# Tuning an antibody Fv against a YopX domain protein

The target is a YopX domain-containing protein from Weeksellaceae. Its binding site combines strands rich in aromatic and aliphatic side chains with loops bearing several lysines.

Target sequence: MKTIGYYRLRNKNKVEGFAKEIDGVTYFKGYNEFSWHENALQFDTIDIGIDILDKRNRRLFTNDIVLYKVSKKPFLRTGFVVYEPKLKEFGIVDQQSFHFTPFYVEGLCLFDHDKLEVISHLFTKKEKTK

Starting Fv: VH: QVQLVQSGAEVKKPGASVKVSCKGSGYTSSLDGSHWVRQAPGQRLEWIGEILLLWGITRYNQKFKGRVTLTVDISASTAYMELSSLRSEDTAVYYCARSSLERKAMEIWGQGTLVTVSS VL: DVVMTQSPLSLPVTPGEPASISCRSSQSLVDDDGNNVLNWYLQKPGQSPQLLIYGASNRFSGVPDRFSGSGSGTDFTLKISRVEAEDVGVYYCMQGLDGPDTFGQGTKVEIK

Folding the sequences together gives this model.
Amino acid sequence: MKTIGYYRLRNKNKVEGFAKEIDGVTYFKGYNEFSWHENALQFDTIDIGIDILDKRNRRLFTNDIVLYKVSKKPFLRTGFVVYEPKLKEFGIVDQQSFHFTPFYVEGLCLFDHDKLEVISHLFTKKEKTK
Amino acid sequence: QVQLVQSGAEVKKPGASVKVSCKGSGYTSSLDGSHWVRQAPGQRLEWIGEILLLWGITRYNQKFKGRVTLTVDISASTAYMELSSLRSEDTAVYYCARSSLERKAMEIWGQGTLVTVSS
Amino acid sequence: DVVMTQSPLSLPVTPGEPASISCRSSQSLVDDDGNNVLNWYLQKPGQSPQLLIYGASNRFSGVPDRFSGSGSGTDFTLKISRVEAEDVGVYYCMQGLDGPDTFGQGTKVEIK
Repeated sequence: MKTIGYYRLRNKNKVEGFAKEIDGVTYFKGYNEFSWHENALQFDTIDIGIDILDKRNRRLFTNDIVLYKVSKKPFLRTGFVVYEPKLKEFGIVDQQSFHFTPFYVEGLCLFDHDKLEVISHLFTKKEKTK
Repeated sequence: QVQLVQSGAEVKKPGASVKVSCKGSGYTSSLDGSHWVRQAPGQRLEWIGEILLLWGITRYNQKFKGRVTLTVDISASTAYMELSSLRSEDTAVYYCARSSLERKAMEIWGQGTLVTVSS
Repeated sequence: DVVMTQSPLSLPVTPGEPASISCRSSQSLVDDDGNNVLNWYLQKPGQSPQLLIYGASNRFSGVPDRFSGSGSGTDFTLKISRVEAEDVGVYYCMQGLDGPDTFGQGTKVEIK
């Protein structure tokens, strides 16, 4: 089976496009393009795509801000998608508590697809309302 | 073991601002955090907020809404807390503390910084 | 905000005797992995706080085994099996599950 990696490519807070890596070969697609090609985009930062889709079938990337629900709790929360290097795991850090929940425990995803929604990104500037 | 060293005591007038620094060395995970906690004379510990060292993302106690700002300078291994619009009831010892993902606990504490607000 | 309630607030003890401190939270402190996000700190006179117990029952590095924590959900206990003079100070429980982080009122342990 081919190994597929997905990446979001940006310069600071501007998304330039996407990349996918299939068996060591990298393909690129600019933000306004419809087709994958081998011409590299210019970027300074990557976000790593995760093999999880939100309720609108959008792929999750690191630095996404999401609405999410953990199966044991009754209400939606806000968090952001990270890769934790010490644990070597992807997961969601809750915005209010900074509690980390990995996406998978023993091969099972902890989050319901229909309750998971990308709503923003950590690199998107917001008005502060302390 | 990481040691946290805070800036020295401050005397301020009401309405002023104070910025306390907290220097330590290194971090071991993207989720390591710097907490700020204060203690007014004779009172319990009161949590102010946390900043994640790698990302600079903050969460605050709403009691301090709009008056507190946490920042970090990763290259200097230094966290900062700035408290504005000071009132006499802000007189307290301010502590920084380092947490880790593994324990989710304030494992290492600074020596404390006395901030006195008086007219 | 999660309210943390300690009892007793003052605990005079005789050296060599056991001590027990209760902490109750206004909501469950069990996270999605089944762990209790409840910590115990000691503030000795004139000192910064220091971590004793994390995750309700785990002793932090260097903490003597006379200290033990127990409990789950909303009810937690810190025990000192044999109190020593160096154990005097104010003990705080703290929850870190639901923001903002909150402390109990403190329990002052002193030699009588």

All structures and outcomes here were computed, and none was measured. H: and L: mark the binder's heavy and light chains, and unprefixed residues belong to the target. Numbering is sequential along each chain, with no antibody scheme.

## CDR-H2 and the Phe98 patch

Round 1 applied H:Glu50→Arg/H:Thr58→Met to the starting design and was predicted to weaken binding. H:Glu50 had rested against Phe98, which H:Thr58 only grazed. The variant could not be placed reliably, so the charge reversal is only a suspect.

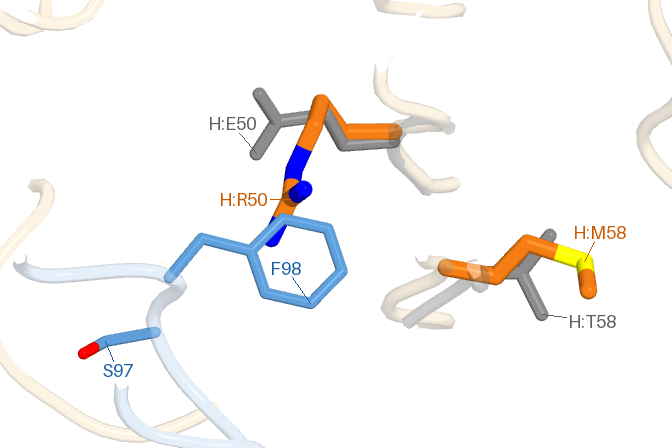
H:Glu50→Arg/H:Thr58→Met overlaid on the earlier pose near Ser97 and Phe98, with old side chains gray, new ones orange and target residues blue. Only one of the repeated predictions is pictured each time, with dashes for its possible hydrogen bonds; only those that persist from model to model count as bonds in the text.

In round 2, introducing H:Leu31→Phe/H:Thr58→Leu/H:Arg59→Ser impaired modelled binding. H:Leu31 had nestled against Glu84, Val93 and Phe100, while H:Arg59 hydrogen-bonded to the backbone of Gln96 and Ser97. No dependable pose emerged. Serine probably lacks the reach for those bonds, though its effect was not isolated.

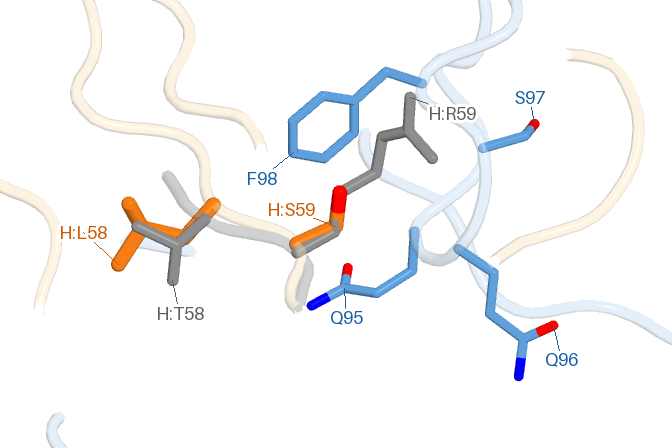
H:Arg59→Ser/H:Thr58→Leu overlaid on the earlier pose beside Gln96, Ser97 and Phe98.

For H:Leu52→Gly in round 3, the predicted change in binding was a decrease. The leucine had lain against Phe80 and Phe98, and without it the pose was uncertain. Glycine presumably left those rings uncovered and may have loosened the loop. The starting design remained the running best.

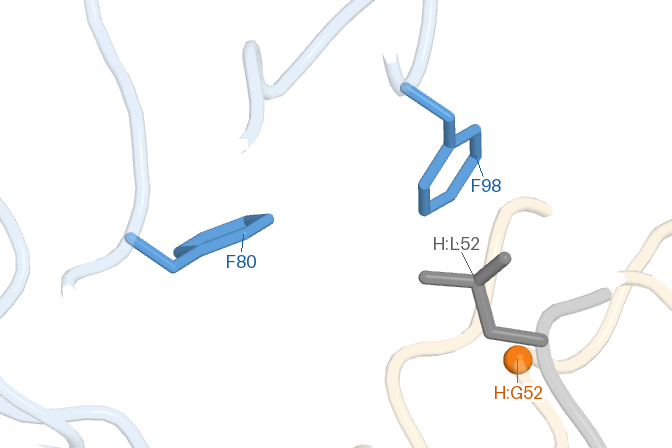
H:Leu52→Gly beside Phe80 and Phe98.

## The light-chain loops and their heavy-chain partners

For predicted binding, L:Asp32→Asn in round 4 was highly beneficial, and it became the running best. The aspartate had formed a salt bridge with Arg77 and a backbone hydrogen bond to Lys72. Asparagine kept the contact with Val70 but bonded instead to the backbone of Lys69, Ser71 and Leu110. An amide can donate hydrogen bonds where a carboxylate cannot, which may explain the gain. Elsewhere, L:Gln27 picked up Lys73, L:Ser28 met Lys72 and H:Leu101 reached Phe100.

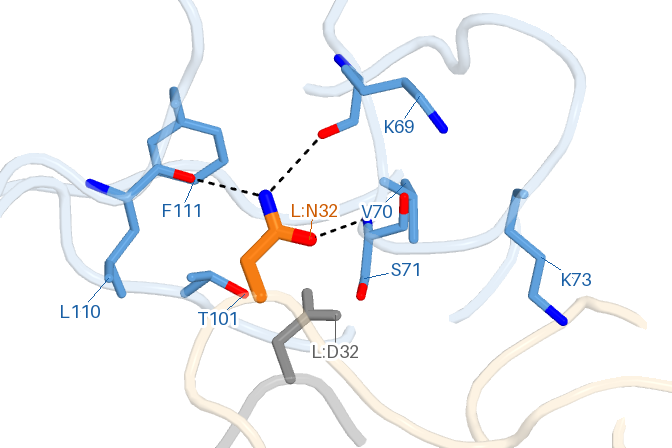
L:Asp32→Asn among Lys69, Val70, Ser71 and Leu110.

Round 5, H:Ser30→Asn/L:Leu97→Phe, was expected to lower affinity sharply. H:Ser30 had hydrogen-bonded to Glu84, whereas asparagine merely brushed Tyr83 and Pro85. L:Leu97 had leaned on Lys73 and bonded through its backbone to Arg77 and Ser97, but phenylalanine made only glancing contact. Either loss could have been responsible.

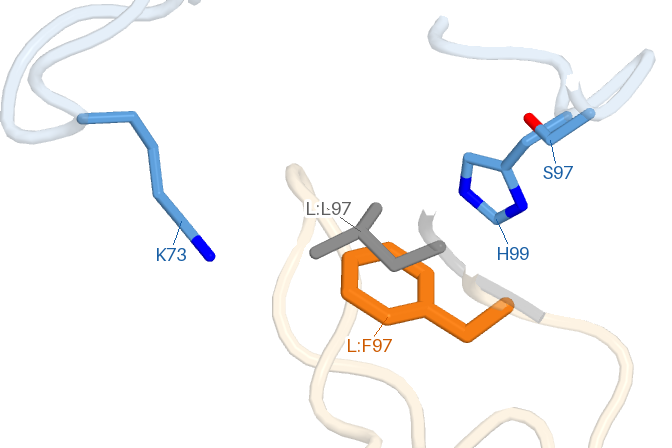
L:Leu97→Phe near Lys73, Ser97 and His99.

Round 6, H:Arg59→Ser/L:Leu97→Val, greatly weakened predicted binding. Both original residues had hydrogen-bonded to Ser97, and H:Arg59 also lay against Phe98. The shorter replacements may have loosened both chains' hold on that segment, but there was no trustworthy pose to check.

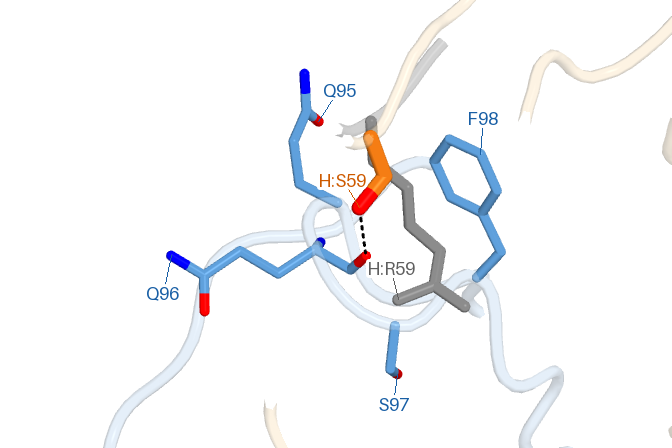
H:Arg59→Ser beside Gln96, Ser97 and Phe98.

Introduced alone in round 7, L:Asp98→His impaired computed binding. Salt bridges to Lys73 and Arg77 gave way to a hydrogen bond with Arg77, and L:Gln27 and L:Ser28 lost contacts with Lys72 or Lys73. In this background, the negative charge appeared useful.

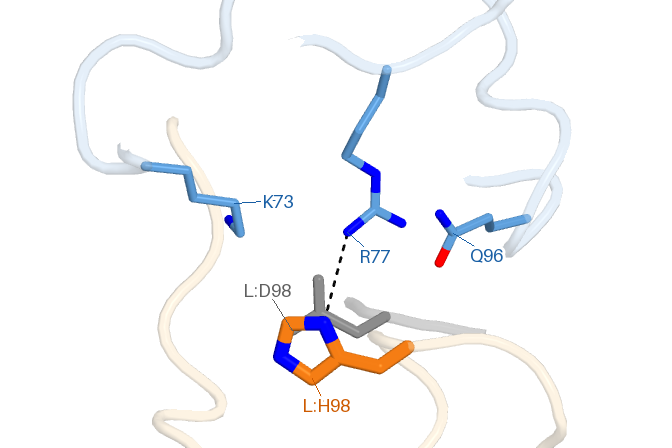
L:Asp98→His with Lys73, Arg77 and Gln96.

For modelled binding, H:Glu50→Ile/L:Asp31→Gln in round 8 was very harmful. H:Glu50 had contacted Phe98, and L:Asp31 had hydrogen-bonded to His99. The variant had no reliable placement, leaving each substitution's share unknown.

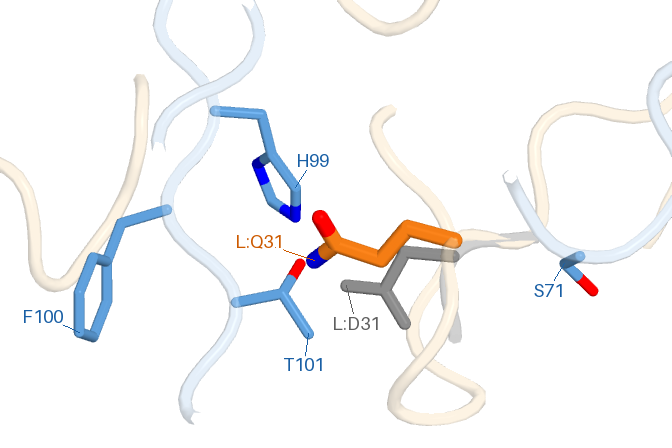
L:Asp31→Gln overlaid on the earlier pose near Ser71, His99 and Thr101.

Round 9, H:Glu102→Lys/H:Lys104→Arg/L:Asn32→Asp, was expected to reduce affinity substantially. It reversed round 4, put a positive charge near Lys86 and replaced a lysine that had bonded to the Phe98 backbone. The pose was unresolved. Given round 4, the return to aspartate probably contributed.

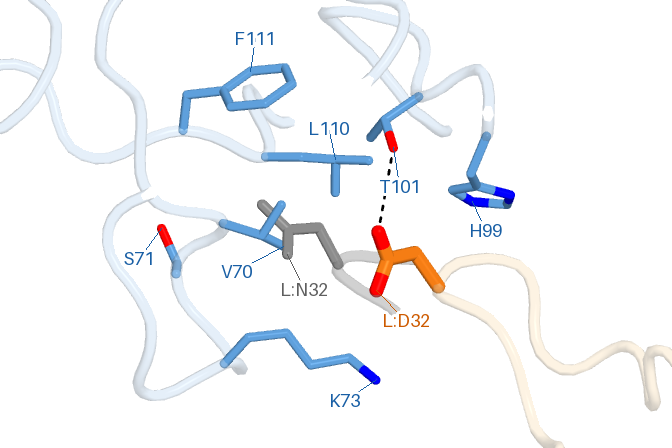
L:Asn32→Asp near Val70, Ser71 and Leu110.

In round 10, L:Val30→Asn/L:Asn32→Tyr severely weakened predicted binding. L:Val30 had only skimmed Ser71, and its replacement found no stable partner. Tyrosine lay against Val70, His99, Thr101 and Leu110 but lacked asparagine's bonds to the target backbone, suggesting that extra bulk was a poor trade. The round 4 design remained the running best.

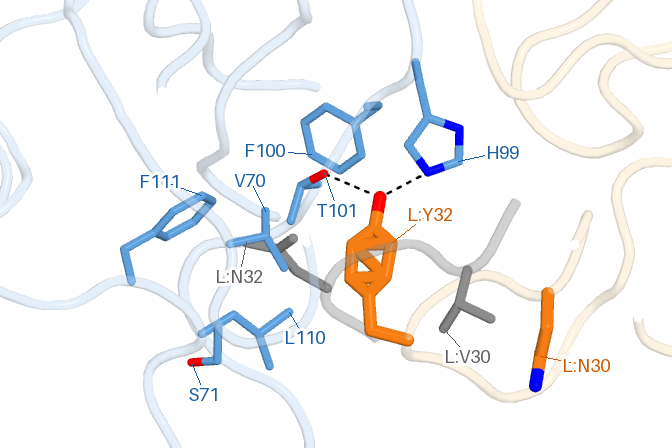
L:Val30→Asn/L:Asn32→Tyr with Val70, His99, Thr101 and Leu110.

Introduced together in round 11, L:Asp31→Asn/L:Val37→Lys/L:Asp98→His improved modelled binding and were carried forward. L:Asn31 gave up the hydrogen bond to His99, L:Lys37 contacted His99 as valine had, and L:His98 again traded salt bridges for a hydrogen bond to Arg77. Meanwhile, the L:Gly96 backbone gained a bond to His99 and H:Lys104 settled against Phe98, although H:Arg59 lost its bond to Ser97.

Since the histidine alone had been unfavorable, one or both companions probably offset or altered its effect. Perhaps the CDR-L1 changes allowed a better fit around Phe98 and His99.

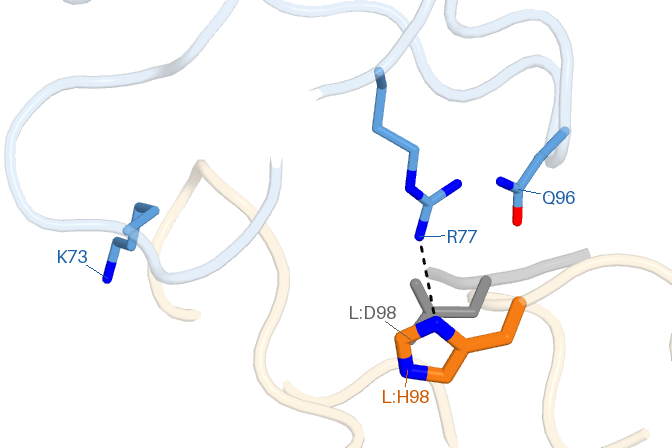
L:Asp98→His beside Lys73, Arg77 and Gln96.

## The Val82 and Lys73 flanks

For predicted binding, H:Trp55→Leu/L:Gly34→Ser in round 12 was beneficial, giving a new running best. Tryptophan had covered Val82 and Leu122, while leucine only grazed Phe80 and Val82. Serine added a hydrogen bond to Lys73, which glycine had scarcely reached. L:His98 also gained contact with Phe75, and H:Ser29 bonded to Glu84. These additions may have outweighed the lost packing, but neither substitution was tested alone.

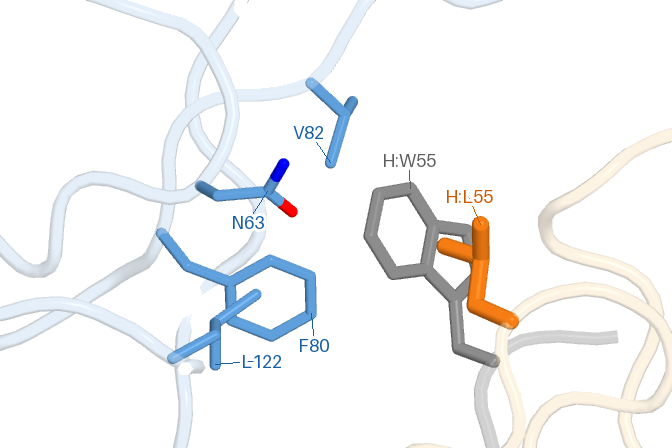
H:Trp55→Leu near Phe80, Val82 and Leu122.

Round 13, H:Arg59→Tyr/L:Asn32→Thr/L:Leu97→Ser, was expected to lower affinity steeply. H:Arg59 had bonded to the Gln96 backbone, and L:Leu97 had rested on Phe75. L:Asn32 by then sat against Val70 and Lys73, without its earlier hydrogen bonds. Changing them together left no convincing pose, so the cause could not be narrowed down.

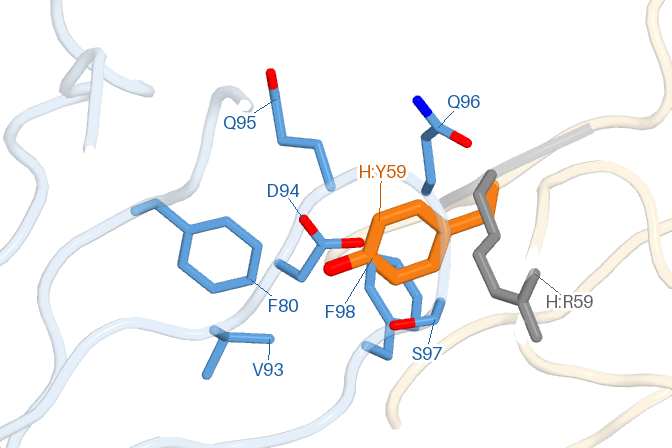
H:Arg59→Tyr overlaid on the earlier pose near Phe80, Gln96, Ser97 and Phe98.

Round 14, H:Ser30→Arg/L:Asn32→Pro/L:His98→Asn, greatly weakened computed binding. Arginine lay against Pro85 in place of serine's bonds to Glu84. Proline hardly reached Val70 and Lys73, and asparagine kept only a faint contact with Arg77. The pose shifted, which may explain why L:Ser34 also lost its bond to Lys73 and L:Leu97 came off Phe75.

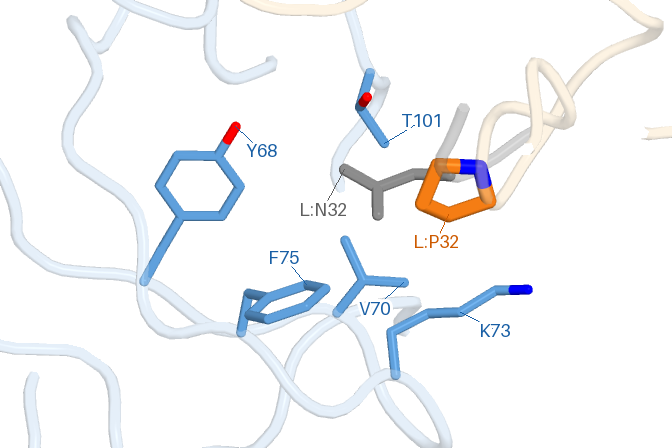
L:Asn32→Pro near Val70, Lys73 and Phe75.

## CDR-L3 against Arg77 and Gln96

For L:His98→Glu in round 15, the prediction was a decrease in binding. Glutamate restored salt bridges to Lys73 and Arg77 but gave up histidine's contact with Phe75. Packing was also lost between H:Arg59 and Gln96, H:Lys104 and Phe98, and L:Asn32 and Lys73. An acid had beaten histidine in round 7, so the preference probably depends on neighboring residues or on side-chain length.

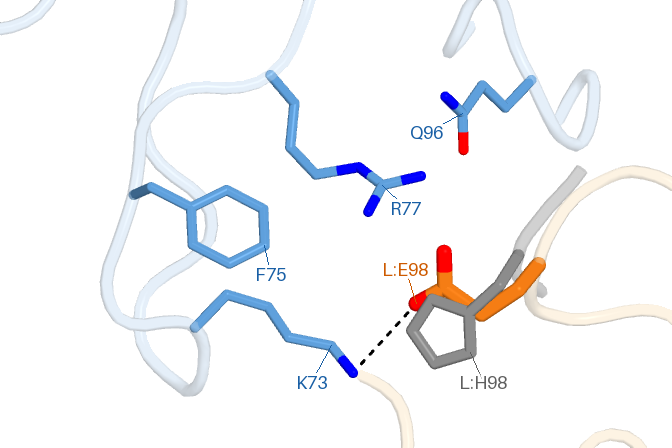
L:His98→Glu with Lys73, Phe75 and Arg77.

In round 16, L:Gly99→Asn weakened predicted binding. Asparagine kept the backbone hydrogen bond to Gln96 and added packing there. However, L:Leu97 and L:His98 both left Phe75, and L:His98 lost its bond to Arg77. Glycine may permit a loop shape that positions those neighbors.

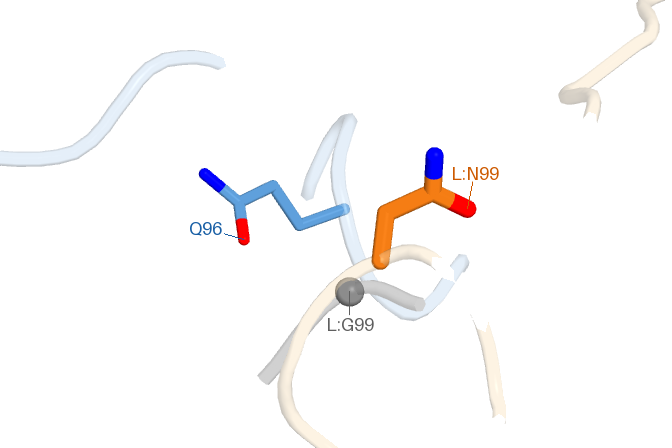
L:Gly99→Asn beside Gln96.

## The whole interface

The best design overall came from round 12. It carried H:Trp55→Leu/L:Asp31→Asn/L:Asp32→Asn/L:Gly34→Ser/L:Val37→Lys/L:Asp98→His and was predicted to bind far better than the start, with a confidently modelled interface.

Final Fv: VH: QVQLVQSGAEVKKPGASVKVSCKGSGYTSSLDGSHWVRQAPGQRLEWIGEILLLLGITRYNQKFKGRVTLTVDISASTAYMELSSLRSEDTAVYYCARSSLERKAMEIWGQGTLVTVSS VL: DVVMTQSPLSLPVTPGEPASISCRSSQSLVNNDSNNKLNWYLQKPGQSPQLLIYGASNRFSGVPDRFSGSGSGTDFTLKISRVEAEDVGVYYCMQGLHGPDTFGQGTKVEIK

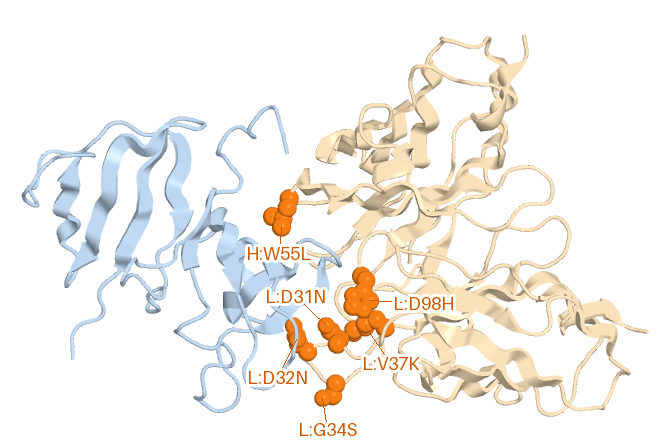
The final complex, with the target pale blue, the binder pale orange and side chains that differ from the start as orange spheres.

On the heavy chain, the predictions favor hydrophobic cover for Phe80 and Phe98, supplied by H:Leu52 and H:Ile57, with the most direct evidence for the leucine. Around that patch, the best model kept a small hydroxyl at H:Ser30 for Glu84, a long hydrogen-bond donor at H:Arg59 for the Gln96 backbone, and H:Glu50 and H:Lys104 against Phe98. Those positions were changed only in combinations, so their individual importance is less certain.

On the light chain, the clearest predicted preference is for a compact, neutral amide at L:Asn32 beside Val70. The favored arrangement also has L:Ser34 bonding to Lys73, L:Leu97 and L:His98 engaging Phe75 and Arg77, and glycine at L:Gly99. The histidine was favored only alongside the CDR-L1 changes.

The predictions argue against stripping the side chain from H:Leu52, adding one at L:Gly99, or choosing acids simply because Lys73 and Arg77 are nearby. A salt bridge here should be weighed against the packing and hydrogen bonds it may displace.